# Reading the interface between a minibinder and a thioredoxin family protein

The target is a thioredoxin family protein from Salipaludibacillus, possibly a single domain of it.

Target sequence: MITLKHNGELNTERIKWIYLYTPLCGTCQLARSFIELAEKAYGESFIYELDLNYFKNGAQLWGIESVPCLVKIAEGKPIKKLYAFESVSTVFEFISTH

The starting design is a 73-residue helical minibinder: GDDSDDDFIRFFIEILAELIDAFLKNRLSRGDAEELLDQAEDRLSGFSDDDKRRLRREAREFLELVMRHLRSN

Co-folded model of the target and the binder:
């Protein structure tokens, strides 16, 4: 995954996939591992990661209910969200359209 | 989870990474995947039979998805 810096405008024309987490989220590390394995299997890093504490207004506008959350962006808008990181296969299929 | 759950998860992630690396090098047949999982089972001696069965099932499912992707591209 590619780490986003805080305090910048989110470039939704370039960024098609964003992973939202917090440092205090116990399940976020497993979700991170599944995402990184799925990227490894595709052979590229294309998912951006962002600490939700630096995206609170955006998360509200996007209707983000909890973390971990993986979001697909199209035309500057969230079009799909994953909350249940049940397996690496779940993540691999979710990002299959990238 | 507790420390033993964390150890299982780390081991599971390591095994999947090894399988992906082998596939990306175009060296892994289905029989080779089963052999890797058999060797990994020796490292799982401290885990339940249910955990071992879950690992094998999830690894096979993931490998089938990866193989389908590579054949399509």
């Amino acid at each position: 995954m590619i780490t986003l810096k805080h305090n910048g405008e989110l470039n939704t024309e370039r960024i098609k996939w964003i992973y939202l987490y917090t440092p205090l989220c116990g399940t976020c590390q497993l979700a991170r591992s599944f995402i990184e394995l799925a990227e490894k299997a595709y052979g590229e890093s294309f998912i951006y990661e962002l600490d939700l504490n630096y995206f609170k207004n955006g998360a509200q506008l996007w209707g983000i209910e909890s973390v971990p959350c993986l979001v697909k962006i199209a035309e500057g808008k969230p079009i799909k969200k994953l909350y249940a990181f049940e397996s690496v296969s779940t993540v691999f299929e979710f990002i299959s359209t990238h | 989870g507790d420390d033993s759950d964390d150890d299982f998860i780390r081991f599971f992630i390591e095994i999947l990474a090894e399988l992906i690396d082998a596939f990306l090098k175009n060296r892994l047949s289905r029989g080779d995947a089963e052999e890797l999982l058999d060797q990994a089972e020796d490292r799982l001696s401290g885990f339940s039979d249910d955990d071992k069965r879950r690992l094998r099932r999830e690894a096979r499912e993931f490998l089938e998805l990866v193989m389908r992707h590579l054949r399509s591209n």

The site is mostly helical, spanning target residues L30 to G43 and V88 to S96. The binder's first helix lays I13, L16 and I20 along target L37, while its D21 forms a salt bridge with target K40. Its third helix sets F62, L65, V66 and H69 around target F92.

All structures and binding effects here are computed, not observed. Every substitution is in the binder, and each mutant is compared with the best design so far, called the reference.

## 1. L24R

Does the L24R mutant outperform the reference at binding?

Result: Yes, it is predicted to outperform.

In the first helix, L24 only grazes target K40 and A41. Arginine rests against target A41 and G43, where a helix gives way to a loop. A long side chain with a polar tip plausibly suits this rim. Binder H69 also shifts from target Y42 to S96, and binder L70 takes up Y42. This mutant becomes the reference.

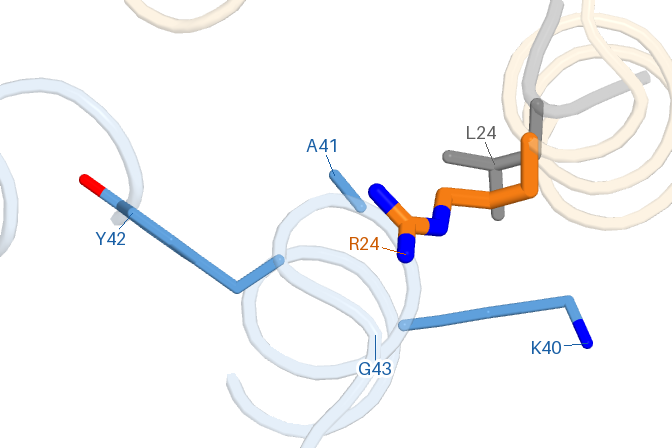
L24R beside target K40, A41, Y42 and G43, with the old side chain gray, the new one orange and target residues blue. These views use one predicted model apiece and draw its polar contacts as dashes; the text goes by what most predictions agree on, which may be fewer bonds.

## 2. L16W and R24G

Do L16W and R24G weaken or strengthen the binder's grip?

Result: They greatly weaken the predicted grip.

The mutant cannot be placed reliably on the target. Tryptophan may be too large for L16's spot against target L37 and V88, and glycine removes the rim side chain while favoring helix fraying. Either could be responsible.

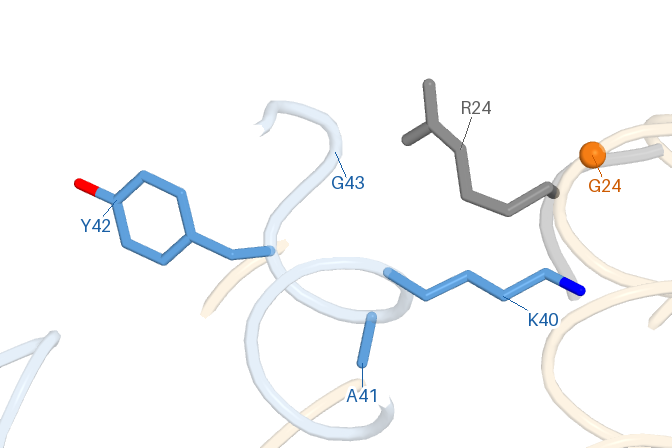
R24G with target K40, A41, Y42 and G43.

## 3. I20F, D21G and R24Y

Are I20F, D21G and R24Y an upgrade?

Result: No, a large predicted downgrade.

No trustworthy complex emerges. Aromatic rings replace I20, which lies against target L37, K40 and A41, and the neighboring rim arginine. Glycine also removes the salt bridge to target K40. Crowding and the lost charge pair are both plausible causes.

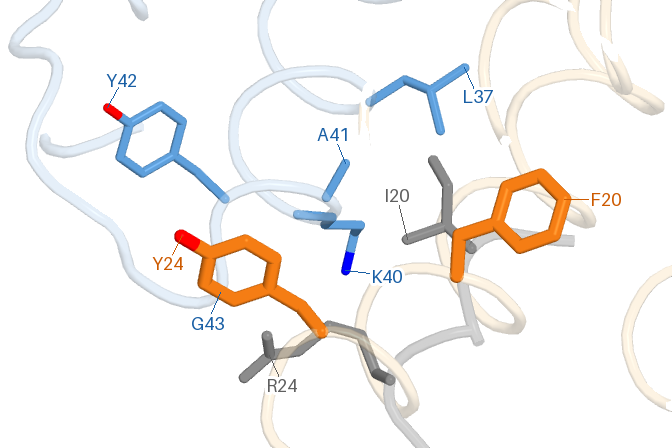
R24Y and I20F with target L37, K40, A41, Y42 and G43.

## 4. I9W and E58Q

Are I9W and E58Q bad news for binding?

Result: No, the prediction is neither good nor bad.

I9 only brushes target L30, whereas tryptophan covers L30 and F34. Position 58 stays marginal near target S89. Meanwhile, binder L70 loses target Y42 and F92, perhaps offsetting the added hydrophobic contact. The reference stays.

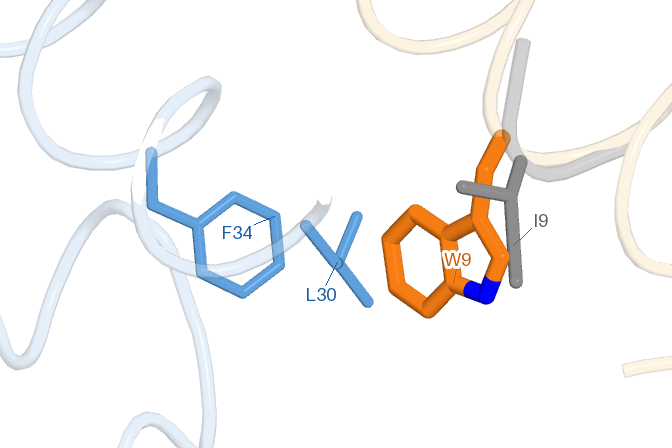
I9W with target L30 and F34.

## 5. F62Q

Would F62Q be preferred over the reference for engaging the target?

Result: No, the reference is predicted to bind far better.

F62, in the third helix, nestles against target V88 and F92 and makes a backbone hydrogen bond with S89. With glutamine, the binding mode becomes uncertain. This lone substitution suggests that the spot needs a nonpolar surface, which an amide cannot supply.

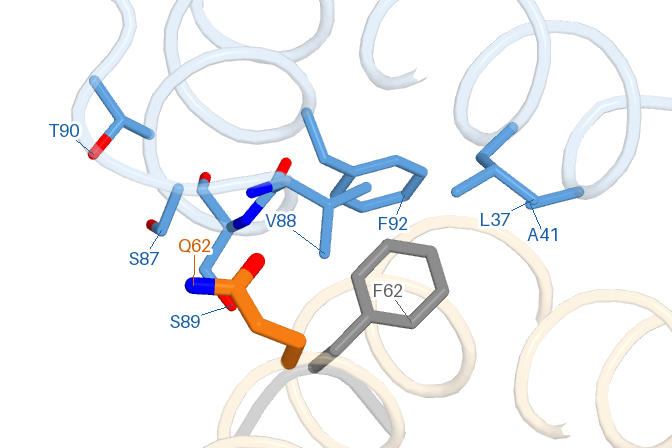
F62Q laid onto the earlier design's pose, with target L37, A41, S87, V88, S89, T90 and F92.

## 6. I13Y, R24V and F62Y

Good or bad for binding: I13Y, R24V and F62Y?

Result: Very bad, by prediction.

Again there is no dependable placement. Tyrosine adds bulk where I13 meets target S33 and L37, valine shortens the rim side chain, and position 62 gains a hydroxyl in greasy surroundings. Trouble with that hydroxyl would fit the F62Q result, but it is not tested alone.

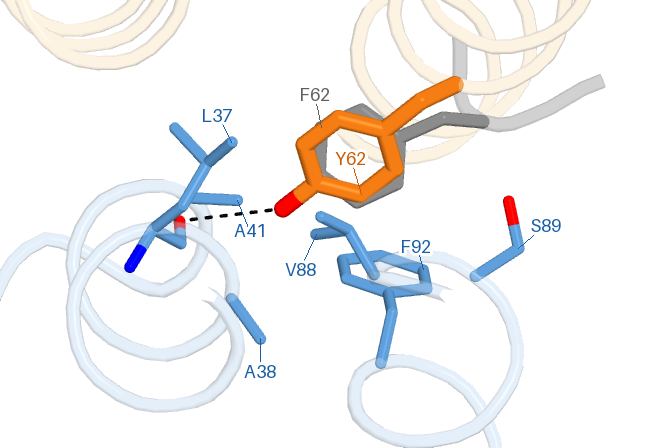
F62Y with target L37, A38, A41, V88, S89 and F92.

## 7. H69Y

Does the H69Y mutant outperform the reference?

Result: No, they are predicted to perform alike.

Histidine touches target F92 and S96. Tyrosine keeps F92 and trades S96 for Y42, while binder L70 loses both of those aromatic partners. The larger ring seems merely to redistribute contact, and H69 stays.

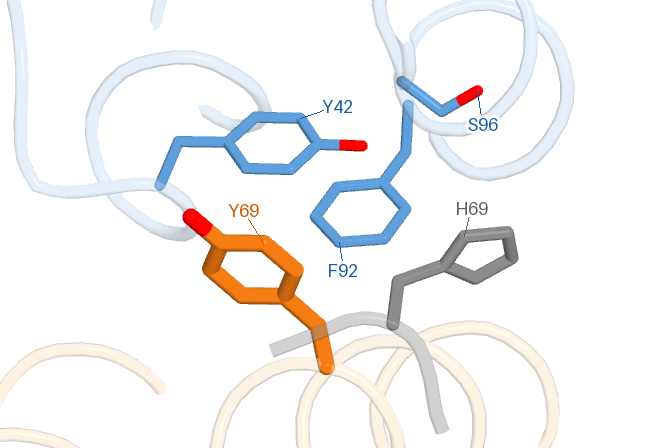
H69Y with target Y42, F92 and S96.

## 8. I9D and E64S

Do I9D and E64S weaken or strengthen the grip?

Result: They strengthen the predicted grip.

Aspartate sits against target L30 more consistently than isoleucine does, and binder I13 gains target F34. Position 64 has no lasting target contact either way. Aspartate is no natural partner for leucine, so the benefit may be indirect, and neither substitution can claim it alone. Both enter the reference.

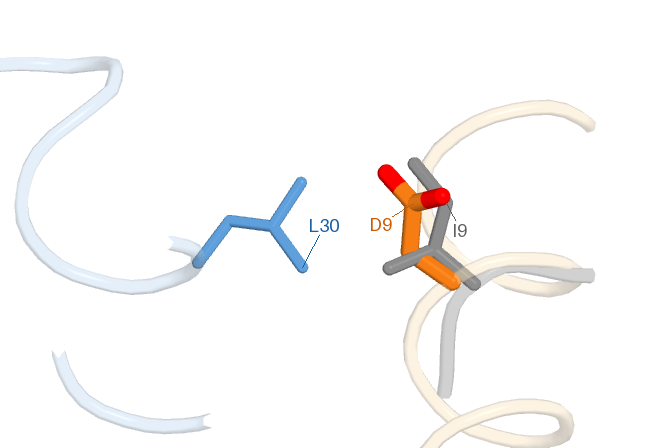
I9D with target L30.

## 9. R54A

Is R54A an upgrade?

Result: No, a predicted downgrade.

Neither residue at this third-helix position holds on to the target. Yet binder R24 loses target G43, binder L70 loses target A41, and binder H69 moves from target S96 to Y42. Arginine may support the binder's shape or charge balance, though the contacts do not establish why it matters.

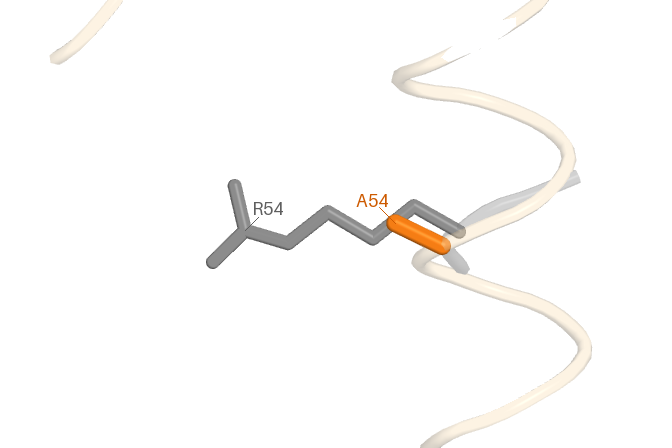
R54A, with no target residue close enough to be drawn.

## 10. I20V, L44M and V66I

Are I20V, L44M and V66I bad news for binding?

Result: No, they are predicted to be good news.

The smaller V20 keeps target K40 and A41 but releases L37. The larger I66 keeps target A41 and F92, and M44 lies in a loop off the interface. Shrinking one neighbor of target A41 while enlarging another may improve the fit, although binder R24 loses target G43 and a hydrogen bond to the A41 backbone. All three carry forward.

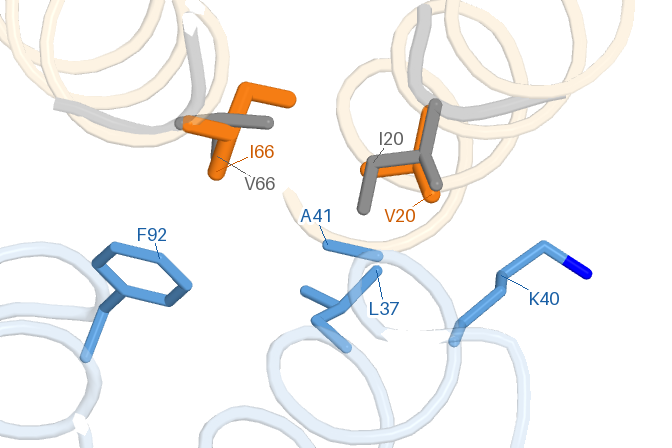
I20V and V66I with target L37, K40, A41 and F92.

## 11. I13V and L16A

Would the mutant with I13V and L16A be preferred for engaging the target?

Result: No; neither design is predicted to bind better.

V13 gives up target L30 but keeps S33, F34 and L37. A16 keeps target L37 and loses V88, which binder F12 now reaches. That compensation may explain why smaller side chains are tolerated. The reference is unchanged.

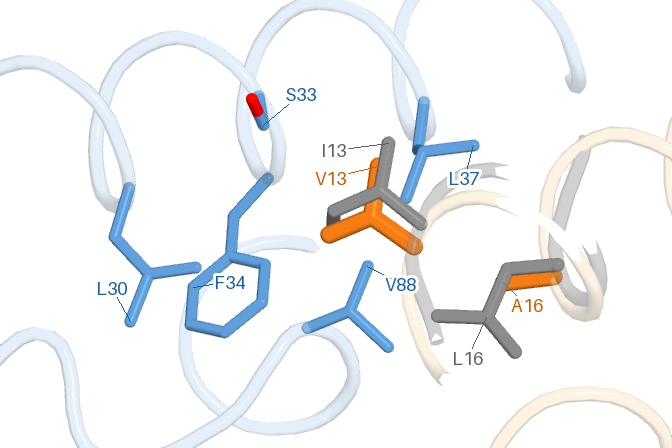
I13V and L16A with target L30, S33, F34, L37 and V88.

## 12. R10A, R43P and E61L

Good or bad for binding: R10A, R43P and E61L?

Result: Bad, according to the prediction.

Leucine meets target S89 just as glutamate does, and binder positions 10 and 43 stay clear of the target. The contacts offer no explanation, although proline could disturb the binder's second helix.

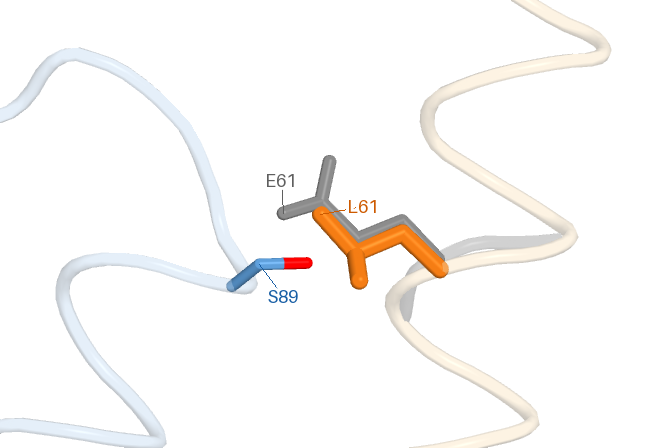
E61L with target S89.

## 13. F23M and L70V

Does the mutant with F23M and L70V outperform the reference?

Result: No, it is predicted to underperform badly.

Position 23 skims target A41 before and after. L70 spans target A41, Y42 and F92, but valine keeps none of them, and binder R24 also loses A41. The shorter reach at 70 is a likely cause, though F23M may contribute.

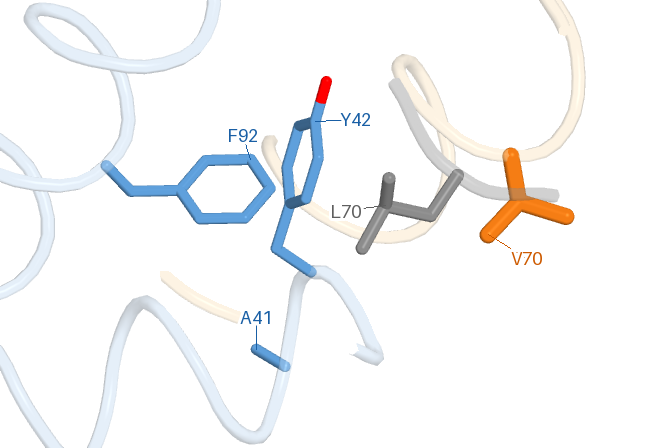
L70V with target A41, Y42 and F92.

## 14. H69D and L70Q

Do H69D and L70Q weaken or strengthen the grip?

Result: They sharply weaken the predicted grip.

D69 retains target F92 but loses S96, and Q70 leaves the patch that leucine covers. A charge and an amide probably make poor partners for this aromatic surface.

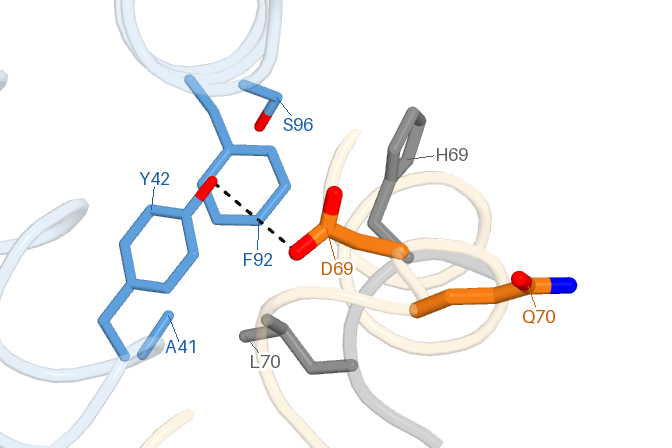
H69D and L70Q with target A41, Y42, F92 and S96.

## 15. F12M, A17I and I66F

Are F12M, A17I and I66F an upgrade?

Result: No, more of a predicted sidegrade.

Position 12 stays off the target, and 17 still only grazes target L37 and K40. F66 keeps target A41 but loses F92. Binder F62 and H69 gain contacts while I13 and R24 lose some, and binder E61 approaches the like-charged target E93. These shifts may cancel, and none of the substitutions is kept.

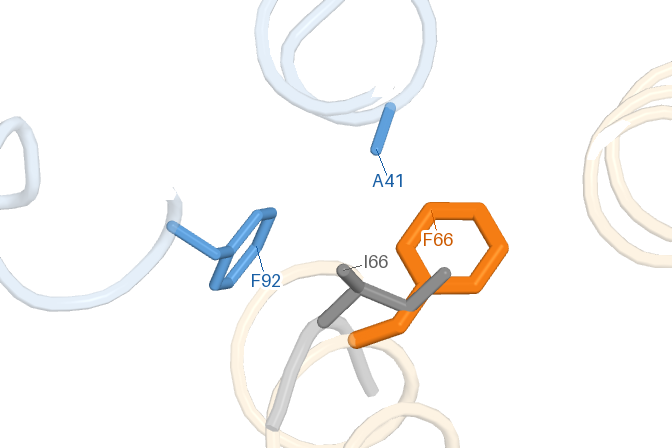
I66F with target A41 and F92.

## 16. A17D and D49P

Are A17D and D49P bad news for binding?

Result: No, neither good nor bad in the prediction.

A17 lightly touches target L37 and K40, whereas aspartate forms a salt bridge with K40. Position 49 remains away from the target. The new bridge may add little because binder D21 already pairs with that lysine. The reference stands.

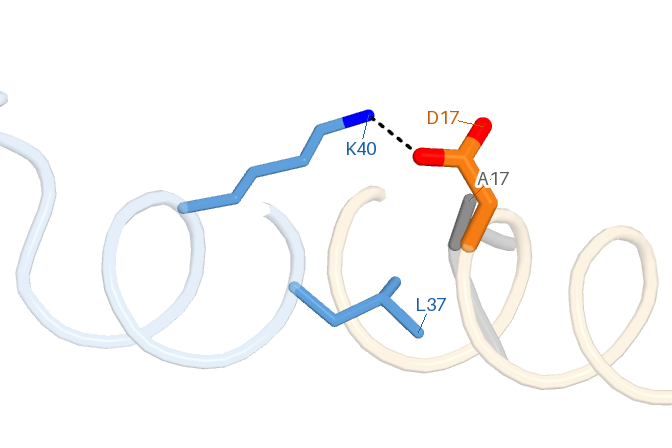
A17D with target L37 and K40.

## What this target wants

The best design carries I9D, I20V, L24R, L44M, E64S and V66I, and is predicted to bind far better than the start, with a confidently modelled interface.

Final sequence: GDDSDDDFDRFFIEILAELVDAFRKNRLSRGDAEELLDQAEDRMSGFSDDDKRRLRREAREFLSLIMRHLRSN

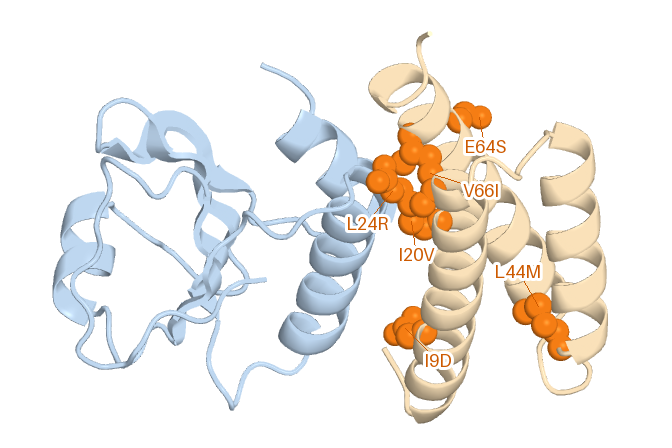
The final complex, with the target pale blue, the binder pale orange and side chains that differ from the start as orange spheres.

The predictions favor a nonpolar face over target L37, A41, Y42, V88 and F92. In the binder's third helix, that means phenylalanine at 62, leucine at 65 and 70, isoleucine at 66, and histidine or tyrosine at 69. In the first helix, they favor small or medium aliphatic residues at 13, 16 and 20, with D21 facing target K40 and arginine at 24 on the rim. Peripheral position 9 accepts very different side chains, and binder R54 is worth keeping despite lying off the interface.

Above all, the predictions argue against glutamine at 62. Less certainly, since the substitutions come in groups, they discourage aromatic bulk at 13, 16 or 20, glycine at 21 or 24, proline at 43, aspartate at 69, and a shorter or polar side chain at 70.